User: How can a nanobody grip a mostly helical surface where aromatic and aliphatic side chains lie among acidic groups and an arginine? It has to cover the greasy parts without stranding charges away from water. The target is eukaryotic translation elongation factor 1 from Echinococcus.

Target sequence: MVSADLETLNILSLENPSLRATNDYEKALTYQYLEWKQKFVGFSGNKANQKSQLTALSEDLMSRVFLTGNSLKGIDIVIARCIEDHLFGMSFDEKEKLCGALRWYTLVQKLYPSLMFVPFQRTKIY

Starting nanobody: QVQLQESGGGLVQAGGSLRLSCAASGSIGKILQAGWYRQAPGKQREFVAISRVVGTAYAGSVKGRFTISRDNAKNTVYLQMNSLEPEDTAVYYCNVQTRGGDYWGQGTQVTVSA

Folding the sequences together gives this model.
């Protein structure tokens, strides 16, 4: 529910003000990804549609550090929490197709460790 | 060299509609993000609409009235503007981000009369 997610974002911002969207651009992107989340959850039981939504998310993240820019925001945590179980359950080959999302998730999880650790690493990448 | 060319601006009465177009010349590559911004006289440029792979987003003042879209085959970005208000009067700028660069159009004037 979008209203519950807005409440969660407010709580996160009260605990850590740096997580608050501060301008119209960041707020608009926050709503965009909340709408994405509602659509993703609405496809429960439809693996093909959920995979398509994760692919779109991963493409958005290929050239960006976080969802709204270069700073971690509450929306990053909300979206990461939404998909953590799906990412954890994926094979290595499936994760490799979502490398933008996996690299992003790993960074968010390191900064907000209550998120589930999701293994995604080739043996010794140098 | 990639250039963005905007069109579709003009004078319209309040309640009317306009469709802005922004066509990319040359090989622009994959568009990662497309957007529209506007600047009224004496004010700073402000965000209007954005399109990413996931979807679209809008400034609160235009949500429900404006729609961003794009035609990737034509390398063209659109802004459909409905229910125009005098407060929408501004120069509208197209912005396109690719791996190769961040490009801006020269702007097109939109004037909404009461």
């Amino acid at each position: 529910m979008v209203s519950a997610d807005l409440e969660t974002l407010n709580i996160l911002s009260l605990e850590n003000p740096s997580l608050r969207a501060t301008n119209d651009y960041e707020k608009a992107l926050t709503y965009q990804y909340l709408e994405w989340k509602q659509k993703f959850v609405g496809f429960s039981g439809n693996k093909a549609n959920q995979k398509s939504q994760l692919t779109a998310l991963s493409e958005d993240l290929m050239s960006r550090v976080f969802l709204t820019g270069n700073s971690l925001k509450g929306i990053d945590i909300v979206i990461a929490r939404c998909i953590e179980d799906h990412l954890f359950g994926m094979s290595f080959d499936e994760k490799e197709k979502l490398c933008g999302a996996l690299r992003w998730y790993t960074l968010v999880q390191k900064l907000y460790p209550s998120l589930m650790f999701v293994p995604f690493q080739r043996t010794k990448i140098y | 060299q990639v250039q963005l060319q905007e069109s579709g601006g003009g004078l319209v009465q309040a309640g009317g509609s306009l469709r802005l177009s922004c066509a990319a010349s040359g090989s622009i590559g994959k568009i990662l993000q497309a957007g529209w911004y506007r600047q009224a006289p004496g004010k700073q440029r402000e965000f209007v609409a954005i399109s990413r792979v996931v979807g679209t987003a809008y400034a609160g003042s235009v949500k429900g009235r404006f729609t961003i879209s794009r035609d990737n085959a034509k390398n063209t970005v659109y802004l459909q503007m409905n229910s125009l208000e005098p407060e929408d009067t501004a120069v509208y700028y197209c912005n396109v981000q690719t791996r190769g660069g961040d490009y801006w159009g020269q702007g097109t004037q939109v004037t909404v009369s009461a």

Advisor: The starting binder relies mainly on CDR2, with help from CDR1 and from framework residue F47, which rests against target D24, Y25 and A28. Numbering is sequential along each chain and follows no antibody scheme. All structures and binding effects here are computed, not measured. Each design is compared with the template, the best one so far.

User: What happens with Q33->F in CDR1 and R52->F in CDR2?

Advisor: Predicted affinity is far lower, and no reliable pose emerges. In the template, binder Q33 hydrogen bonds to target Y25 and R64, while binder R52 does so to target Y25, Y33 and the L67 backbone. Phenylalanine side chains cannot replace those bonds, a likely cause, though the blame cannot be divided.

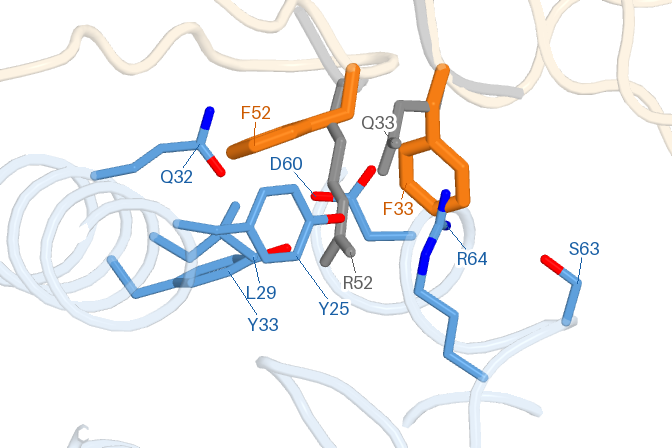
Q33->F and R52->F overlaid on the template pose near target Y25, Y33 and R64, with old side chains gray, new ones orange and target residues blue. In every panel, a dashed line is a polar contact in that particular model; the text goes by what most predictions agree on, which may be fewer bonds.

User: And G55->S with Y58->R, both in CDR2?

Advisor: The calculation strongly disfavors the pair and cannot place the binder with confidence. The backbone of binder G55 hydrogen bonds to target Q32 in the template, whereas binder Y58 only grazes target A28. These contacts do not reveal which substitution does the harm.

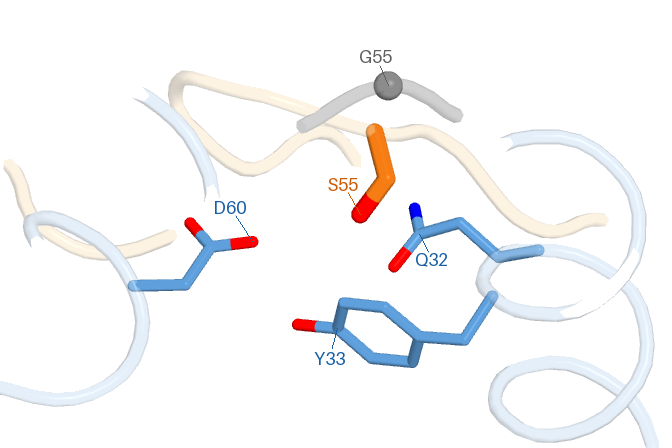
G55->S overlaid on the template pose beside target Q32, Y33 and D60.

User: What about L32->Y in CDR1 with V54->P in CDR2?

Advisor: This design is predicted to bind much more weakly, with no dependable pose. Template V54 sits among target Q32, Y33, W36 and A56, and its backbone hydrogen bonds to target D60. Proline lacks an amide hydrogen and could break that bond. Binder L32 only brushes target S63, but a larger tyrosine there may also contribute.

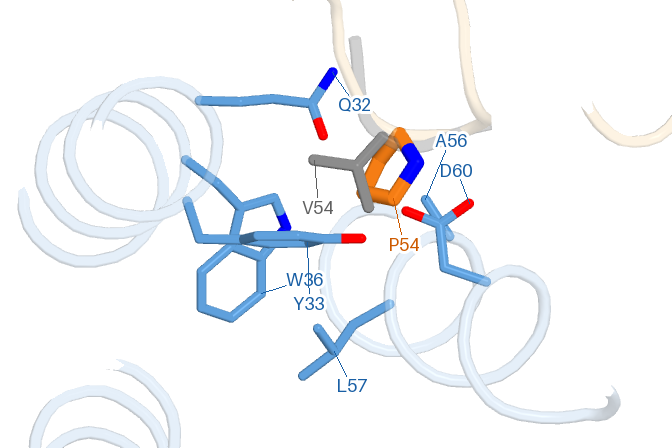
V54->P overlaid on the template pose among target Y33, W36, A56 and D60.

User: How does V54->Y fare alone?

Advisor: The modelled interaction gets far weaker, and the binder's placement becomes uncertain. The space that valine occupies by target W36 and A56 probably cannot accommodate a long, rigid phenol.

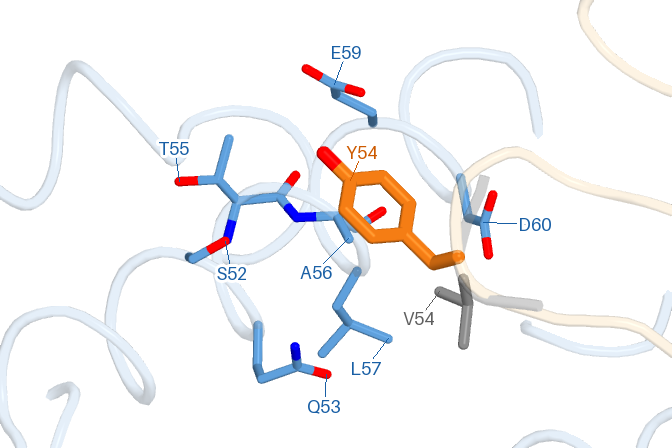
V54->Y overlaid on the template pose near target A56, L57 and D60.

User: Suppose CDR1 takes K30->D and Q33->L?

Advisor: Predicted affinity drops sharply, leaving no trustworthy pose. Binder K30 lies at the edge of target E59, where aspartate could be repelled, and leucine cannot keep the hydrogen bonds from binder Q33 to target Y25 and R64. Either could matter. The starting design remains the template.

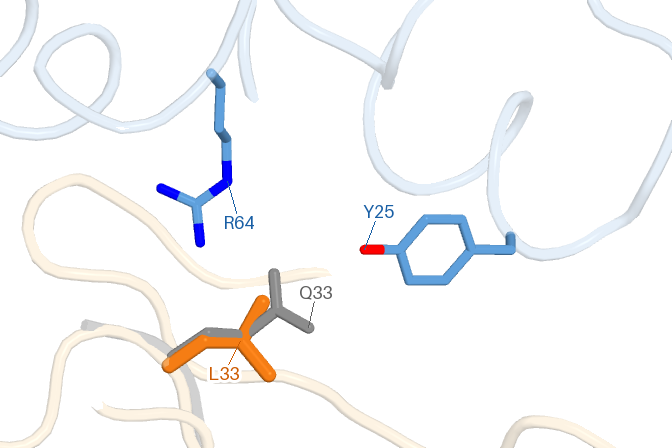
Q33->L overlaid on the template pose beside target Y25 and R64.

User: What does G55->F do?

Advisor: The modelled interaction gets far stronger, and this design becomes the template. Glycine's backbone hydrogen bond to target Q32 gives way to a ring lying against target L29, Q32 and Y33. Covering this largely nonpolar patch plausibly repays the lost bond.

The neighbors adjust too. Binder L32, I50 and V53 gain packing against target S63, L29 and D60, respectively, while binder V54 loses its packing with target Y33 and binder A57 with target Q32.

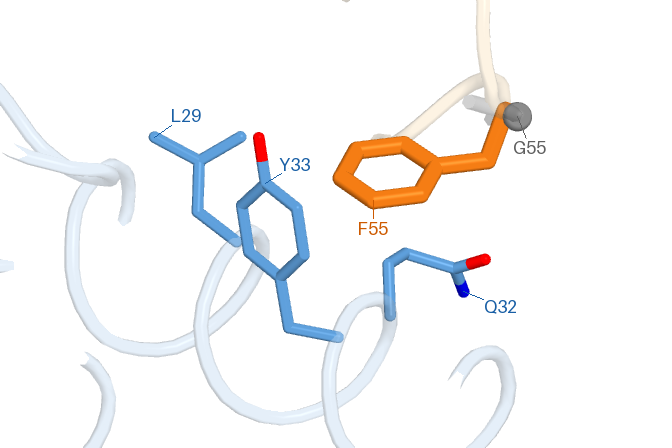
G55->F with target L29, Q32 and Y33.

User: And F55->Y at that same position?

Advisor: It is heavily disfavored by the calculation, which finds no convincing pose. Tyrosine adds only a hydroxyl, so I infer that the ring's seat on target L29, Q32 and Y33 lacks either room or a hydrogen bond partner for that group.

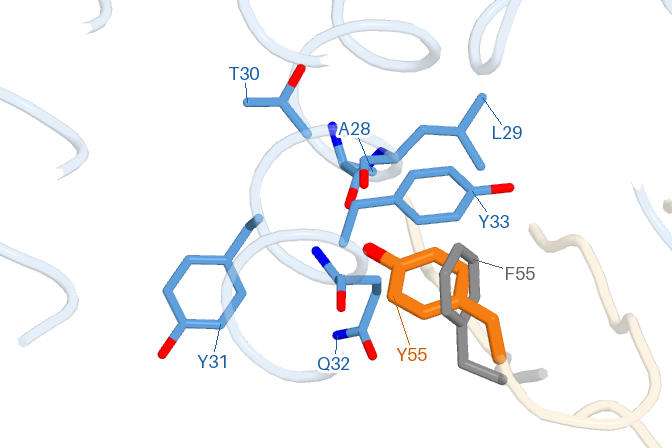
F55->Y overlaid on the template pose near target L29, Q32 and Y33.

User: How about V54->L together with Y58->R?

Advisor: Predicted affinity is higher, and both substitutions enter the template. Binder L54 keeps valine's packing against target W36, A56, L57 and D60 and also reaches target Y33. In exchange, binder positions 53 and 54 lose their backbone hydrogen bonds to target D60, and binder R52 and V53 give up some packing. Binder R58, like the tyrosine before it, hardly meets target A28. Better filling by leucine is thus the likelier explanation, though no design isolates it.

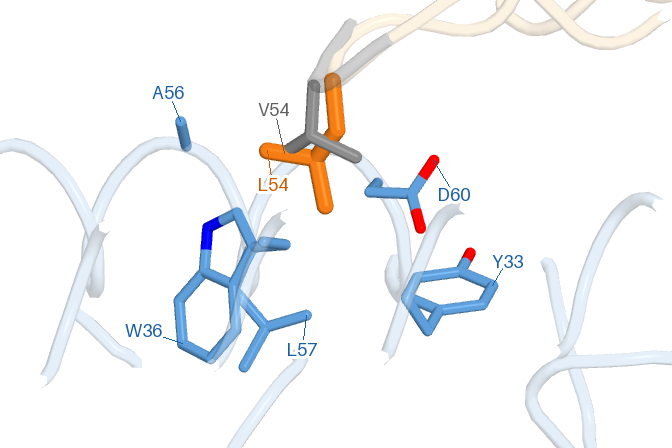
V54->L among target Y33, W36, A56, L57 and D60.

User: What follows from K30->P and F55->G?

Advisor: The design is predicted to bind far more weakly. Binder K30 forms a salt bridge with target E59 in this template, and proline makes no lasting contact. Glycine at binder 55 uncovers target L29 and Y33 and only skims Q32. Binder R52 also shifts from target Y25, L29 and Y33 toward D60 and S63, gaining a salt bridge with D60. Removing the ring probably accounts for much of the loss, given its earlier effect alone.

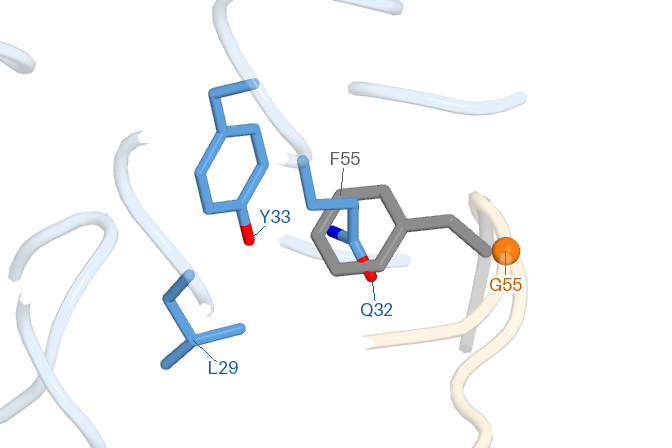
F55->G with target L29, Q32 and Y33.

User: And K30->G by itself?

Advisor: Predicted affinity is essentially unchanged, and the template keeps K30. The salt bridge to target E59 disappears with nothing in its place, suggesting that it is worth little, as is common for charge pairs exposed to water.

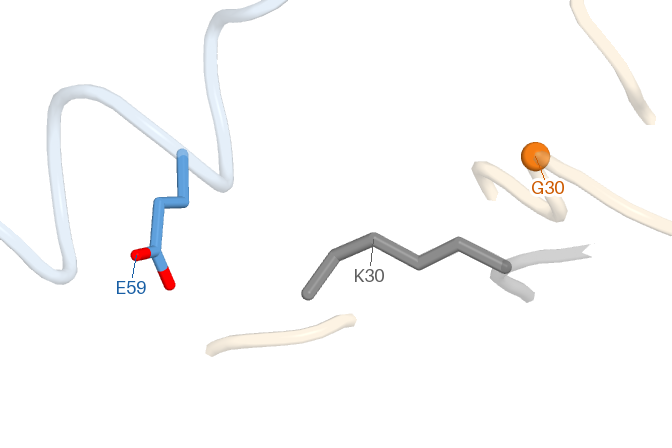
K30->G beside target E59.

User: What is the effect of L54->T?

Advisor: The modelled interaction gets weaker. Threonine hydrogen bonds to target D60 through both side chain and backbone, and binder V53 regains its backbone bond there. However, threonine loses leucine's packing with target Y33 and L57. Nonpolar filling seems to count for more here than added hydrogen bonds.

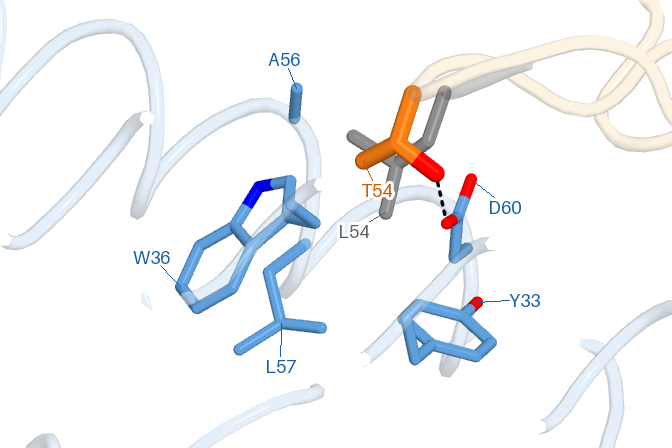
L54->T among target Y33, W36, A56, L57 and D60.

User: What of V53->L in CDR2 with R99->H in CDR3?

Advisor: The calculation rates the pair about level with the template, so neither is kept. Binder L53 holds on to target E59 but loses valine's contact with D60. Binder H99 hydrogen bonds to target S63, where arginine only brushes M62 and S63. The changes may be minor, or may cancel.

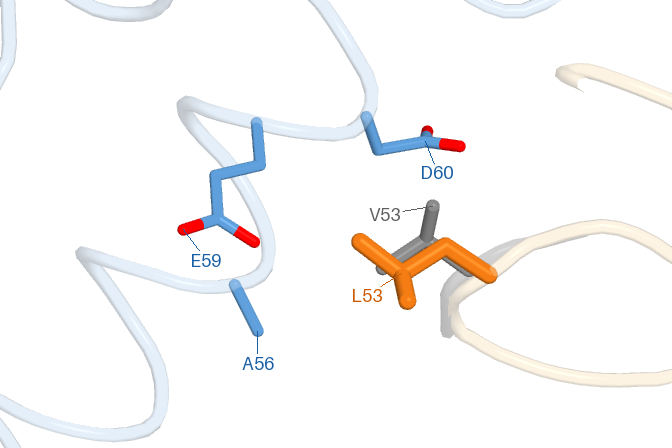
V53->L near target A56, E59 and D60.

User: How do L54->Q and F55->I do together?

Advisor: Predicted affinity is much lower. Of leucine's packing partners, binder Q54 retains only target A56. Binder I55 touches target Q32 and Y33 but misses L29, and binder V53 slips off target D60. A polar amide and a shorter, branched side chain apparently cover this surface poorly, though their separate costs are unknown.

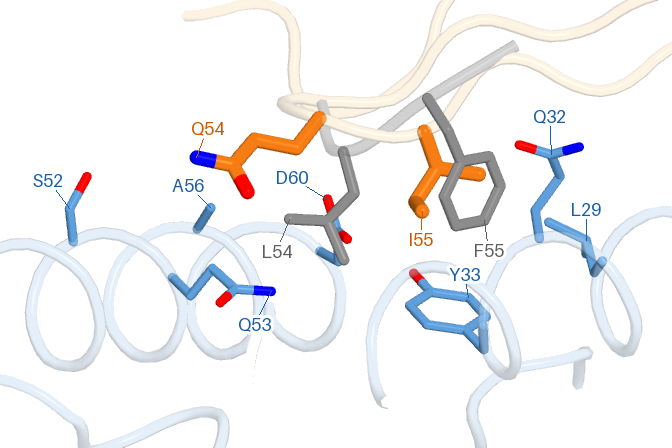
L54->Q and F55->I near target L29, Q32, Y33, A56 and D60.

User: And L54->K?

Advisor: That design is predicted to bind much more weakly and has no settled pose. Although target D60 offers an opposite charge nearby, leucine's other neighbors are target Y33, W36, A56 and L57. Stripping water from a lysine among them probably costs too much.

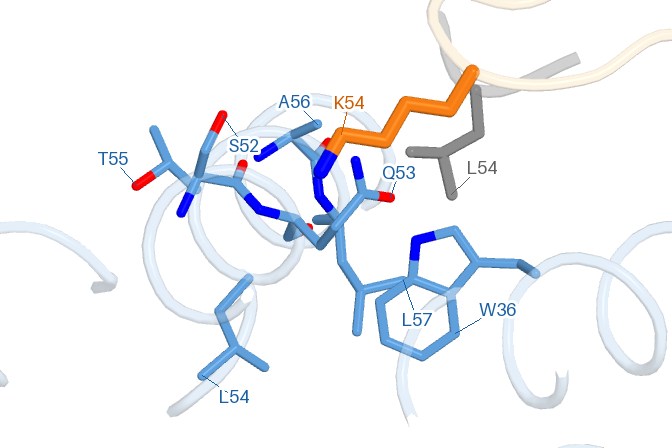
L54->K overlaid on the template pose near target W36, A56 and L57.

User: What happens with G29->S and L32->A in CDR1?

Advisor: The design is predicted to bind more tightly, and both substitutions join the template. Binder position 29 has no persistent target contact before or after. Binder A32 only grazes target S63 and R64, losing the backbone hydrogen bond that L32 makes to R64, while binder K30 gains packing against target E59. These contacts do not readily explain the gain; a change in the loop's preferred shape is one possibility.

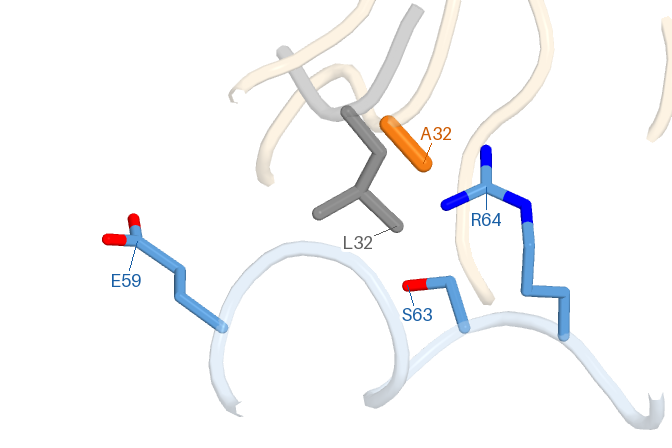
L32->A near target E59, S63 and R64.

User: How does A57->H in CDR2 fare?

Advisor: The modelled interaction gets much weaker, with no reliable placement. Binder A57 rests its methyl group against target A28, and such a close approach to the helix probably leaves no room for an imidazole ring.

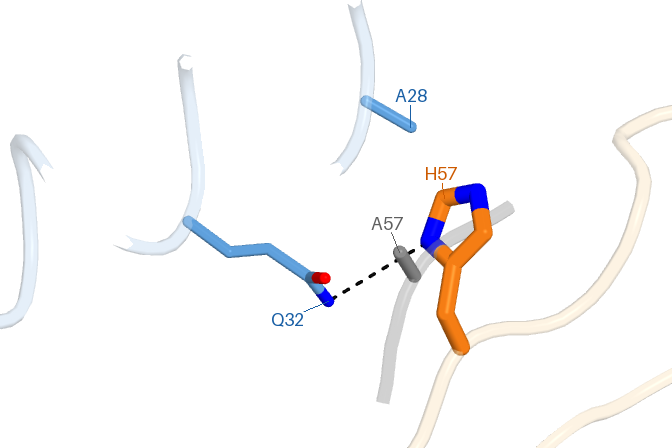
A57->H beside target A28 and Q32.

User: What about Q33->W with V53->H?

Advisor: Predicted affinity falls steeply, and the pose is unresolved. Template Q33 both lies against and hydrogen bonds to target Y25, a fit that bulky tryptophan may disrupt. Histidine could also disturb the seat of binder V53 on target E59 and D60, so neither can be singled out.

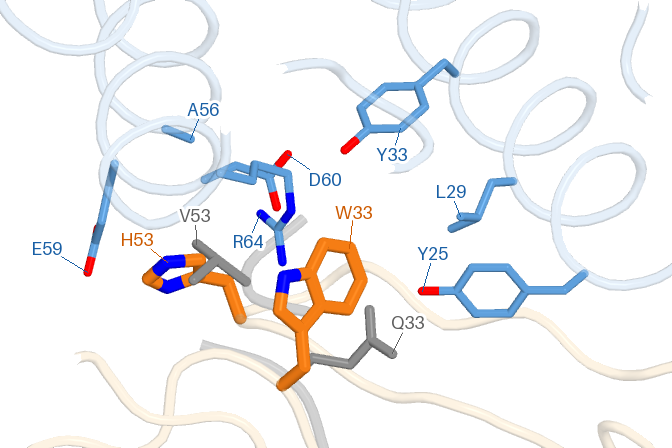
Q33->W and V53->H overlaid on the template pose near target Y25, E59, D60 and R64.

User: And Q33->N with F55->Y?

Advisor: The calculation strongly disfavors this design and gives no credible pose. Asparagine may be too short to reach target Y25, but tyrosine alone already does comparable harm in an earlier template, at the position facing target L29, Q32 and Y33. The result therefore says little about asparagine.

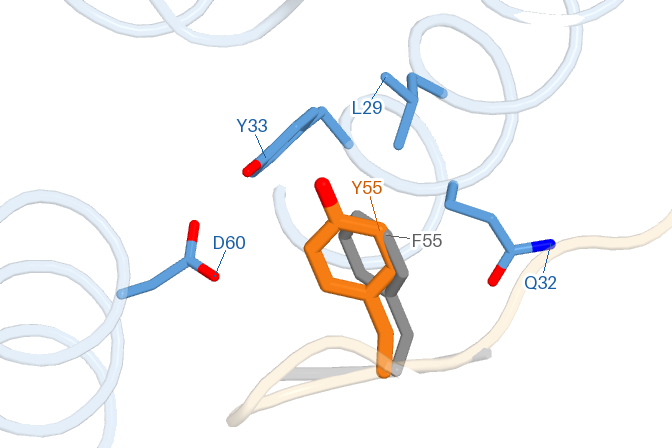
F55->Y overlaid on the template pose near target L29, Q32, Y33 and D60.

User: Which design is best overall?

Advisor: It is the one carrying G29->S, L32->A, V54->L, G55->F and Y58->R. Its predicted affinity is far higher than the starting design's, and its interface is modelled with confidence.

Final nanobody: QVQLQESGGGLVQAGGSLRLSCAASGSISKIAQAGWYRQAPGKQREFVAISRVLFTARAGSVKGRFTISRDNAKNTVYLQMNSLEPEDTAVYYCNVQTRGGDYWGQGTQVTVSA

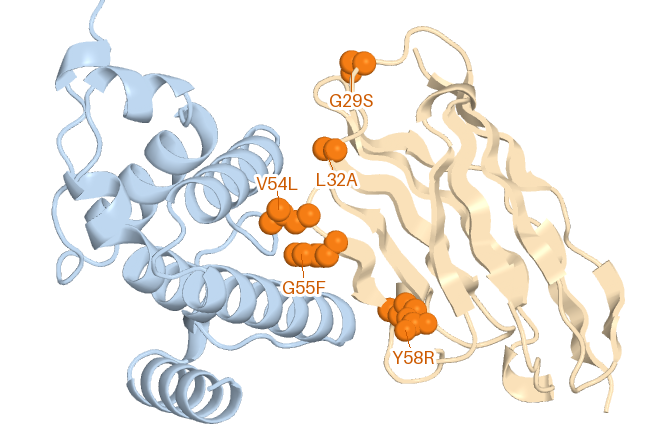
The whole final complex, with the target pale blue, the binder pale orange and side chains that differ from the start as orange spheres.

User: So what does this target want from a binder?

Advisor: The predictions favor closely fitted nonpolar side chains in CDR2. The clearest case is phenylalanine at binder 55, over target L29, Q32 and Y33. Beside it they favor leucine at binder 54, against target Y33, W36, A56 and L57, while the small binder A57 suits the approach to target A28.

Around that core, binder Q33 and R52 hydrogen bond to target Y25, with R52 also reaching target Y33 and the L67 backbone. Both seem worth keeping, although they change only in paired substitutions. Binder F47 and I50 also cover target Y25 but are untested. The binder's S29 and A32 are favored as a pair for unclear reasons, and its K30 salt bridge appears dispensable.

The predictions argue against tyrosine, lysine or threonine at binder 54, tyrosine or glycine at 55, and histidine at 57. In this core, they favor snug hydrophobic coverage over extra polar groups or sheer bulk.